Interviewer: The target is a dinitrogenase iron-molybdenum cofactor biosynthesis domain-containing protein from Methanobacteriaceae.

Target sequence: MVLLCVPSLDKDGLKGNLSQHLGKTPYFVLINWEDEQIENFQVIESKSKHLGGAMTPGEFIAGSGANKLLCGNLGPKAVHMLQNAGIEVYVGASGTVIEALQSWSEGKLKLASMDNACSEGHD

Starting minibinder: DDKEFWEKLLIFKFRRAARRNKKLKNSKEAKEILEEFLKGLEKAKTDESYFKVFIEFQRKLRKLRK

Co-folded model of the target and the binder:
């Protein structure tokens, strides 16, 4: 069983627009994926935003039980934080939540590492 | 519109399943199931009901894989 997490700008579930900014994401969509099928999904509101930054996005996502994050681009600090929480990060997603899932299922997203994280101006 | 979103999703799932399973690729029964469920979306009115149609479609395709 795979529990996928996708950051979303809205409450629209699979139709929702992917959030490109993990730290400012208002919602996440949790998707249960089993045997090449979507078993269910739920939309959850980010608690890290409401707690004034007391909980990192990585801590929030890990607490949800998700083991994979599908997202746009992340910097190396965000990738490090998520990987330390036991979450595989897949980057390169765009469009909607379902489009991110479809891209992941077709092998079109890259598994992030410290070496390939977006590092413009940071390294 | 909402129905078109779910229609495209049903078709995507069908095509992916057919690529991964030769029995489904040439199955007249699988094609008839696709058409049945596409028509079933016409009776749905909410994203919740559309999703239920999609879930059942996935389950029917899985049973044909045996």
């Amino acid at each position: 069983m795979v529990l996928l997490c996708v950051p979303s700008l809205d409450k629209d579930g699979l139709k929702g627009n992917l959030s490109q900014h993990l730290g400012k994401t208002p919602y996440f969509v949790l998707i249960n994926w089993e045997d090449e099928q979507i078993e269910n999904f739920q939309v959850i509101e980010s608690k890290s935003k409401h707690l004034g930054g007391a909980m990192t996005p990585g801590e929030f996502i890990a607490g949800s039980g998700a083991n994979k994050l599908l997202c746009g681009n992340l910097g190396p600090k965000a990738v490090h934080m998520l990987q330390n929480a036991g979450i595989e990060v897949y980057v390169g997603a765009s469009g909607t939540v379902i489009e991110a899932l479809q891209s992941w299922s077709e092998g079109k997203l890259k598994l992030a590492s410290m070496d390939n994280a977006c590092s413009e101006g940071h390294d | 519109d909402d129905k078109e979103f779910w229609e495209k999703l049903l078709i995507f799932k069908f095509r992916r399943a057919a690529r991964r399973n030769k029995k489904l690729k040439n199955s007249k029964e699988a094609k008839e199931i696709l058409e049945e469920f596409l028509k079933g979306l016409e009776k749905a009115k909410t994203d919740e009901s559309y999703f239920k149609v999609f879930i059942e479609f996935q389950r029917k395709l899985r049973k044909l894989r045996k």

Every structure here is predicted, and effects on binding are computed from those models rather than measured.

What happens with the binder edits F5I and R19K?

Designer: The mutant ranks far worse, with no reliable placement on the target. In the binder's first helix, F5 rests against target L14, K15 and I98, while R19 forms a salt bridge with target E106. Isoleucine may cover that largely nonpolar patch less well, but either edit could be responsible. The start remains the working design.

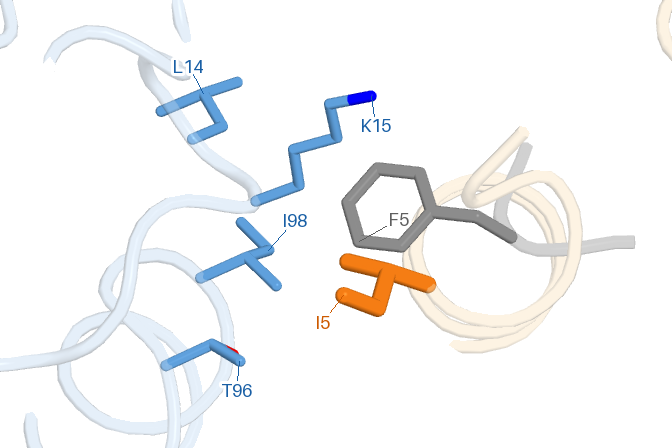
F5I beside target L14, K15 and I98, with the old side chain gray, the new one orange and target residues blue. The close-ups each come from a single predicted structure, whose polar contacts are dashed; the discussion ignores those that don't recur across predictions.

Interviewer: What about F12M with K13Q?

Designer: That pair is predicted to diminish binding. Methionine keeps the ring's contact with target Q102 but loses E106. Glutamine hydrogen-bonds to target Q102, where lysine reached the E36 backbone. Binder R16 also rearranges and loses its salt bridge to target E106, so poorer engagement of that residue may matter.

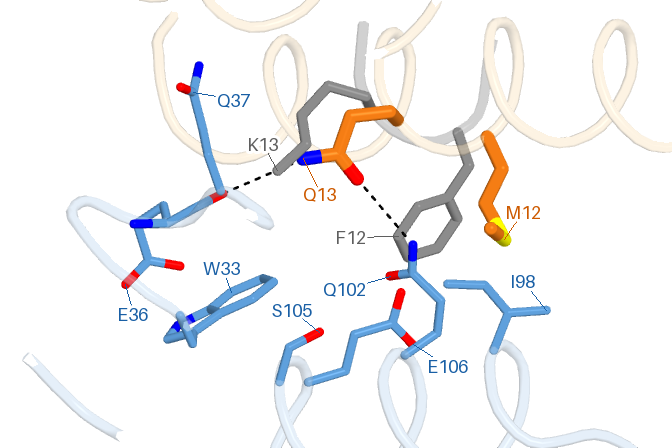
F12M and K13Q near target E36, Q102 and E106.

Interviewer: And R19Y with Q58S?

Designer: They are expected to reduce affinity sharply, and the pose is uncertain. Binder Q58, in the fourth helix, lies against target Q37 and hydrogen-bonds to the I38 backbone. Serine may be too short to reach that strand, while tyrosine cannot keep the salt bridge to target E106.

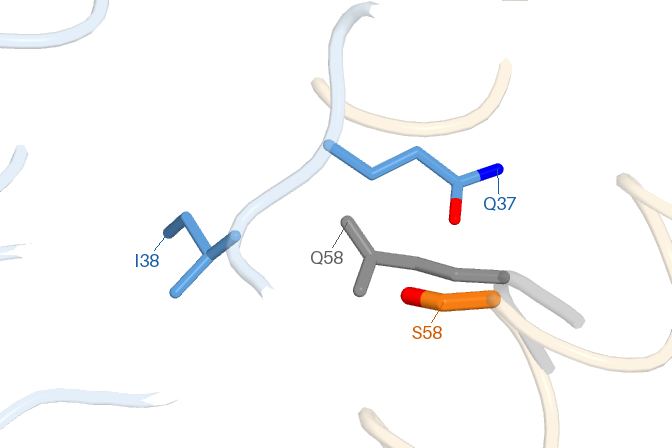
Q58S beside target Q37 and I38.

Interviewer: How do F12R and R59A fare?

Designer: They rank far worse, with no dependable pose. Binder R59 only grazes target Q37, so suspicion falls more on replacing the ring that lies across target Q102 and E106 with a flexible, charged chain.

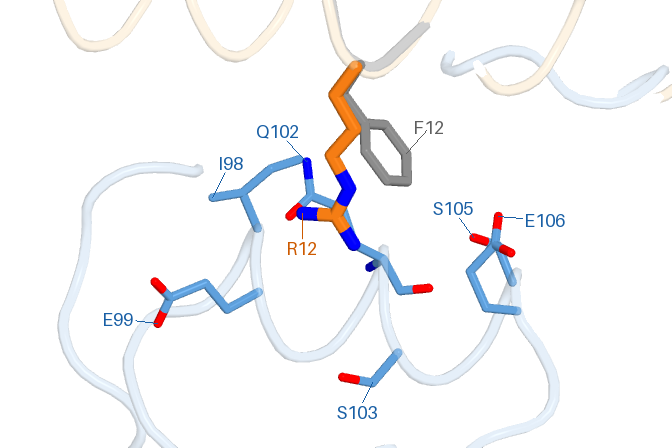
F12R laid onto the earlier design's pose, near target Q102 and E106.

Interviewer: What do F51I and R65A do?

Designer: Together they are predicted to be very harmful, leaving the binding mode unresolved. Binder F51 sits among target L14, I38, N40 and F41, and binder R65 pairs with target D35. The edits shrink a hydrophobic side chain and remove a charge at once, so their costs cannot be separated.

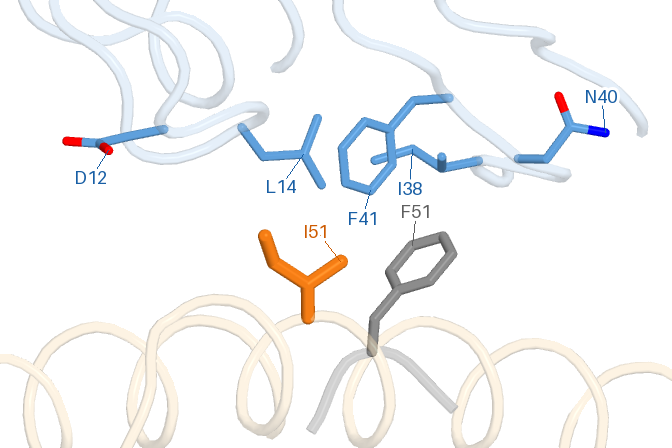
F51I among target L14, I38, N40 and F41.

Interviewer: And K13F with R16K?

Designer: This mutant is predicted to boost binding and becomes the working design. Binder position 13 trades a hydrogen bond to the target's E36 backbone for packing against W33 and I38, plausibly burying more nonpolar surface. Binder K16 keeps arginine's contacts with target E36 and S105, though not E106. Binder W6 also reaches target L14, and binder R65 bonds to the target's D35 backbone. Neither edit can take sole credit.

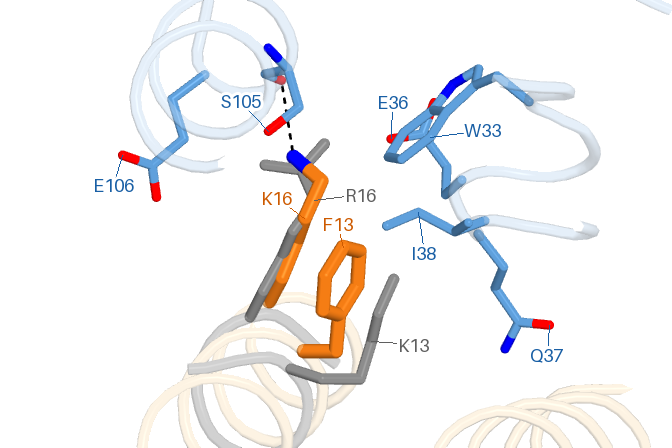
K13F and R16K near target W33, E36, I38 and S105.

Interviewer: From there, what about F12T and Q58Y?

Designer: The mutant ranks far worse than the new working design and cannot be placed reliably. Threonine probably covers less of target Q102 and E106, and tyrosine may fit poorly where glutamine meets the target strand.

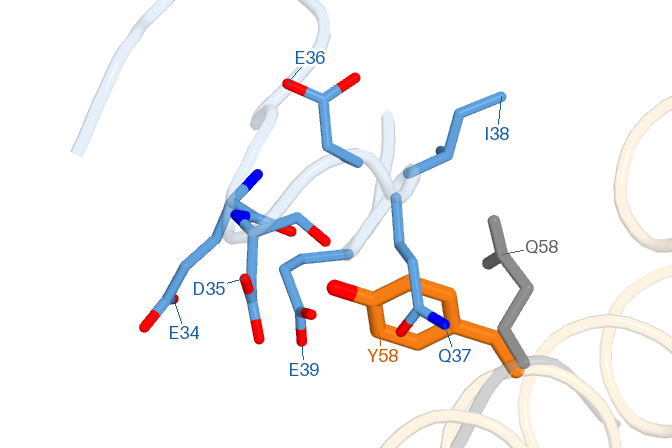
Q58Y laid onto the earlier design's pose, beside target Q37 and I38.

Interviewer: What comes of F51M with L61T?

Designer: They are expected to reduce affinity greatly. Methionine retains target F41 but gives up L14, I38 and N40, and binder F5 also leaves target L14. Threonine hydrogen-bonds to target Q37, which leucine merely brushed, but that apparently does not compensate.

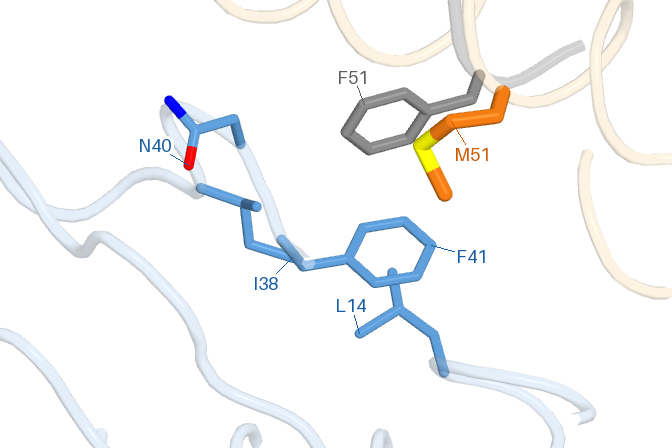
F51M with target L14, I38, N40 and F41.

Interviewer: Suppose Q58Y is paired with F12H?

Designer: That is predicted to diminish binding severely, with no trustworthy pose. Histidine offers a smaller, more polar ring to target Q102 and E106. However, both mutants carrying Q58Y fare alike, so the tyrosine could be the problem.

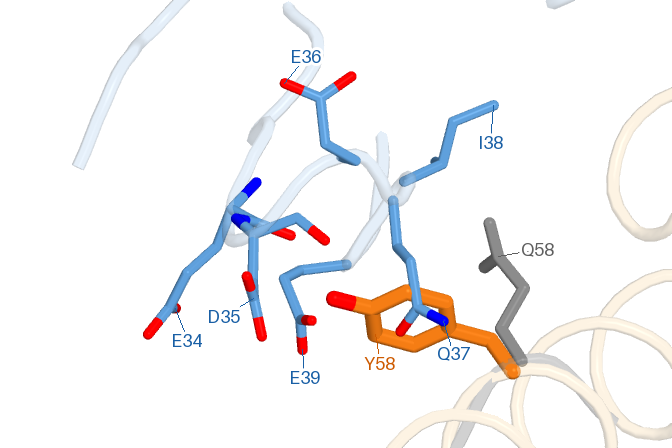
Q58Y superimposed on the earlier design's pose, near target Q37, I38 and E39.

Interviewer: How about D2I and L61A?

Designer: They rank worse. Binder D2 forms a salt bridge with target K15, which the uncharged isoleucine hardly reaches. Alanine loses leucine's faint contact with target Q37. The missing charge pair may contribute, as may the lost bulk in the fourth helix.

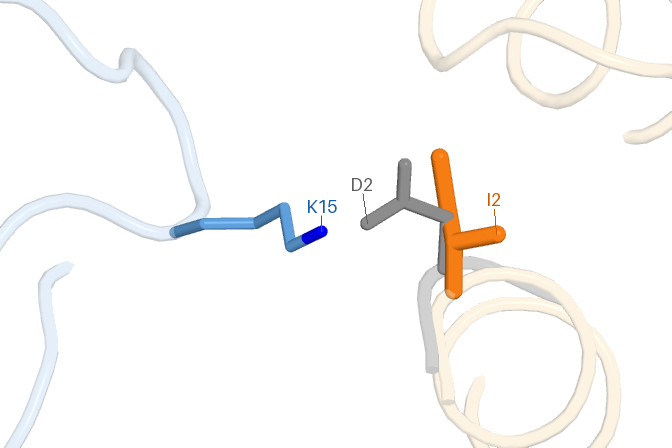
D2I beside target K15.

Interviewer: And F13W with F54V?

Designer: These are predicted to be very harmful, and the complex is too uncertain to read. Both original rings lean on target I38, with binder F13 also touching target W33. Enlarging one while shrinking the other may spoil their shared fit.

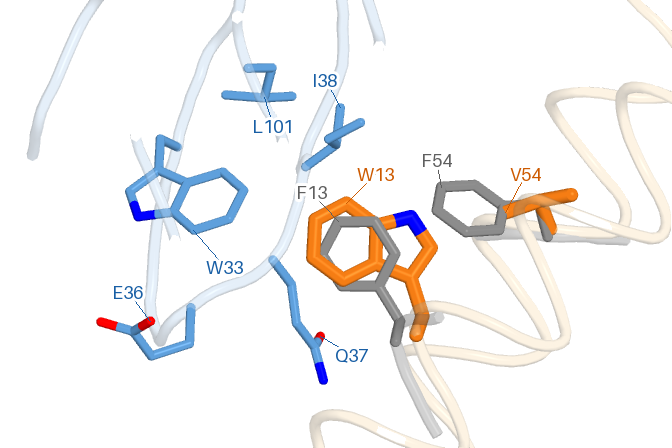
F13W and F54V around target W33 and I38.

Interviewer: What about D2V with F12W?

Designer: The pair is predicted to be harmless, ranking about level, and the working design stays. Tryptophan lies across target Q102 and E106 as phenylalanine does, while valine loses the salt bridge to target K15. Both edits may be neutral, or a gain may offset a loss.

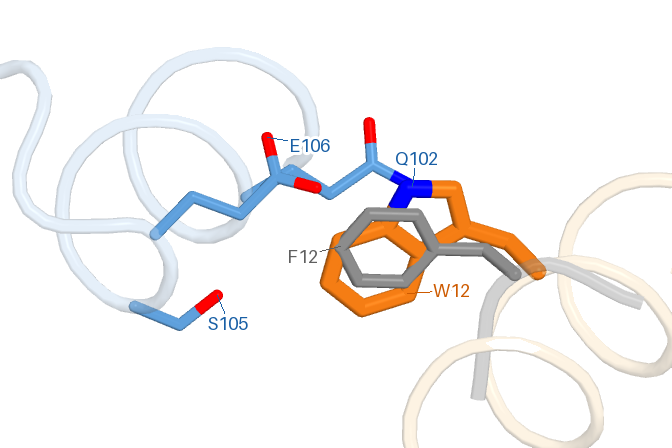
F12W near target Q102, S105 and E106.

Interviewer: And F12S with F13W?

Designer: That mutant ranks far worse. Serine replaces packing against target Q102 and E106 with a hydrogen bond to Q102. Tryptophan keeps target W33 and I38 and adds Q102. Binder R20 gains a bond to the target's S105 backbone, but binder K16 loses that bond and its salt bridge to target E36, and binder W6 leaves target L14. Redistributing bulk may unsettle the first helix.

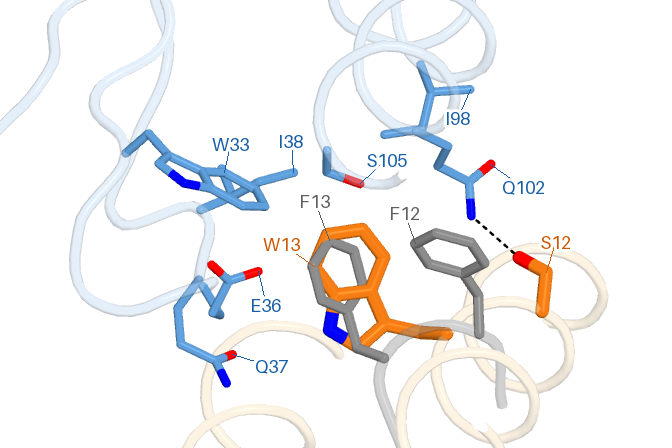
F12S and F13W near target W33, I38 and Q102.

Interviewer: What follows from L9F and F51Y?

Designer: They are expected to reduce affinity. Binder position 9 extends from target I98 to E99 and Q102. Tyrosine keeps target F41, touches K15 and bonds to the D12 backbone, but leaves L14, I38 and N40. Binder F13 and F54 gain packing, while binder F5 loses target L14. These mixed changes do not clearly explain the decline.

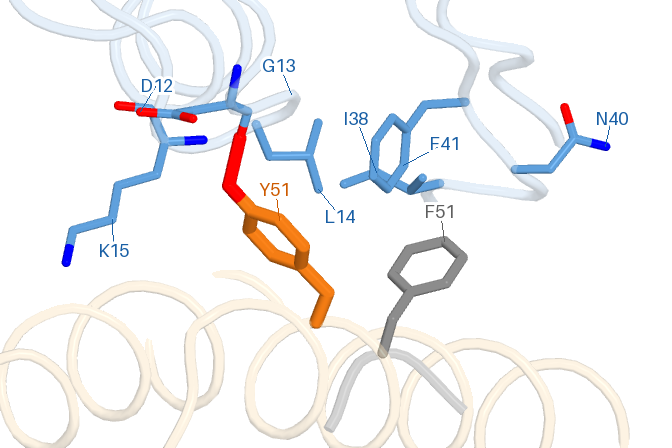
F51Y near target D12, L14, K15 and F41.

Interviewer: How does R19Y do alongside Q58L?

Designer: It is predicted to diminish binding in that pairing. Tyrosine loses the salt bridge to target E106 and finds no stable partner. Leucine preserves the packing and backbone hydrogen bond with target Q37, but the bond to the target's I38 backbone disappears, probably because it needs glutamine's amide.

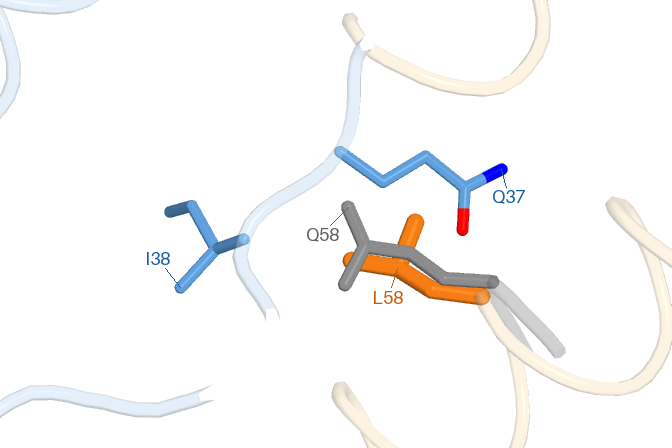
Q58L beside target Q37 and I38.

Interviewer: What about F5S and F51W?

Designer: They rank far worse, without a credible pose. Small, polar serine is unlikely to replace a ring against target L14, K15 and I98, and tryptophan may crowd the area around target F41.

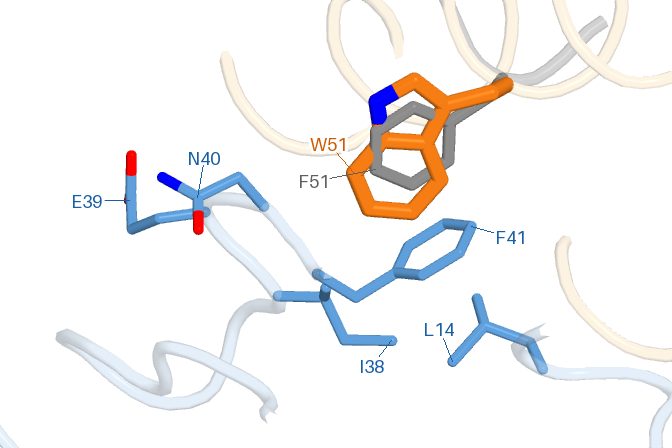
F51W among target L14, I38, N40 and F41.

Interviewer: And F51N with R62Y?

Designer: The combination is predicted to be very harmful. Of the ring's partners, asparagine keeps only target F41. Tyrosine contacts target E34 and D35, but sacrifices arginine's salt bridges to target D35 and E39 and its hydrogen bond to Q37. Binder D47 also loses its pairing with target K15. Poorer charge matching is a plausible cause.

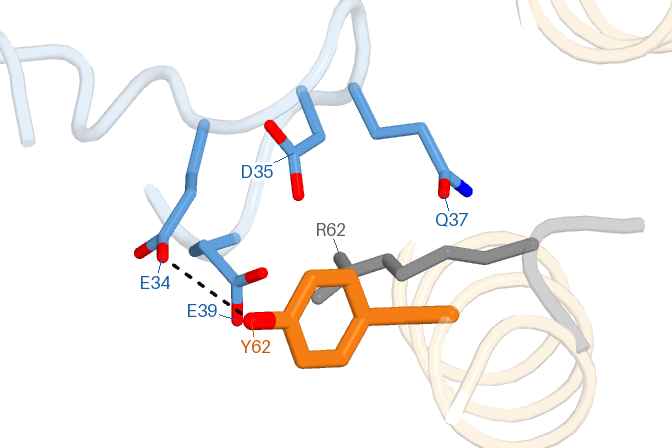
R62Y near target E34, D35, Q37 and E39.

Interviewer: What do F13L and Q58M give?

Designer: They are expected to reduce affinity steeply, and no reliable arrangement emerges. Leucine lacks the broad aromatic face that meets target W33 and I38, and methionine lacks an amide for the target strand. Either loss might matter.

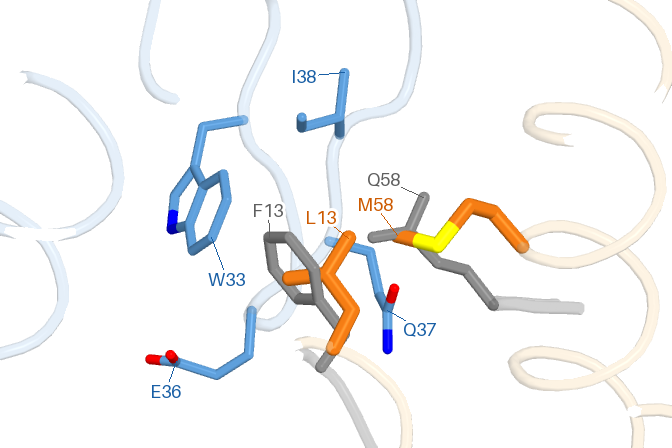
F13L and Q58M beside target W33, Q37 and I38.

Interviewer: And F12W with F51I?

Designer: This mutant is expected to enhance affinity and becomes the working design. Tryptophan keeps target Q102 and E106, perhaps covering them more fully. Isoleucine holds only target F41, but binder F54 picks up target L14, and binder F13 and L61 settle against target Q37. Binder K16 loses its bond to the target's S105 backbone.

Earlier, F12W ranks level alongside D2V, and F51I far worse alongside R65A on the starting design, so context seems to matter. Methionine and asparagine at binder position 51 also hold only target F41, so that narrowed contact cannot by itself explain their poor rankings.

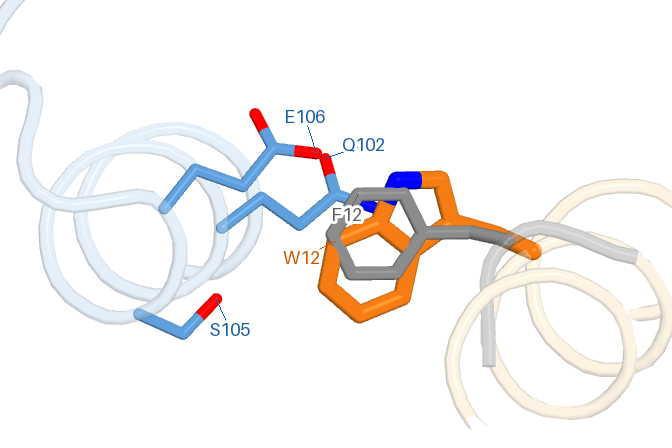
F12W beside target Q102, S105 and E106.

Interviewer: Which design is best overall?

Designer: This one, carrying F12W, K13F, R16K and F51I. It ranks far better than the start, and its interface is predicted with confidence.

Final sequence: DDKEFWEKLLIWFFRKAARRNKKLKNSKEAKEILEEFLKGLEKAKTDESYIKVFIEFQRKLRKLRK

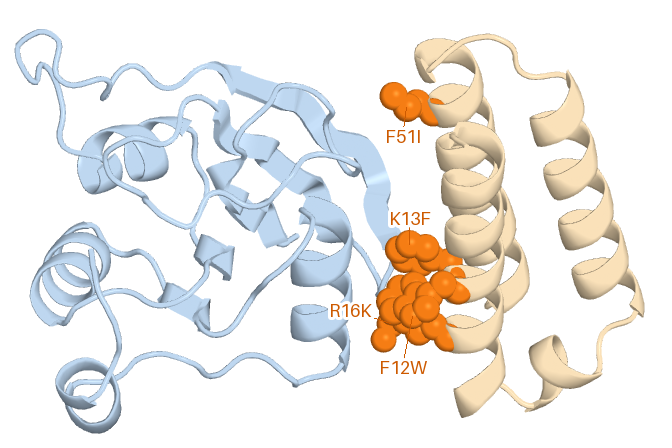
The final complex, with the target pale blue, the binder pale orange and the side chains changed by F12W, K13F, R16K and F51I as orange spheres.

Interviewer: What does this target want from a binder?

Designer: The predictions favor hydrophobic packing from two helices, bordered by complementary charges, although paired edits make each preference an inference. On the binder's first helix, they favor phenylalanine at 5 against target L14, K15 and I98, a large aromatic at 12 across target Q102 and E106, and phenylalanine at 13 against target W33 and I38.

On the fourth helix, they favor phenylalanine or, in the final setting, isoleucine at 51 beside target F41, phenylalanine at 54 over target L14 and I38, and glutamine at 58 along target Q37. Binder R62 and R65 suit the acidic target D35 and E39, while binder D2 and D47 complement target K15.

The predictions argue against small or polar residues at binder positions 5 and 12, against replacing the glutamine at 58, and against giving up those charge pairs. Extra bulk or a new hydrogen bond is not enough in itself, since both appear in mutants that rank worse.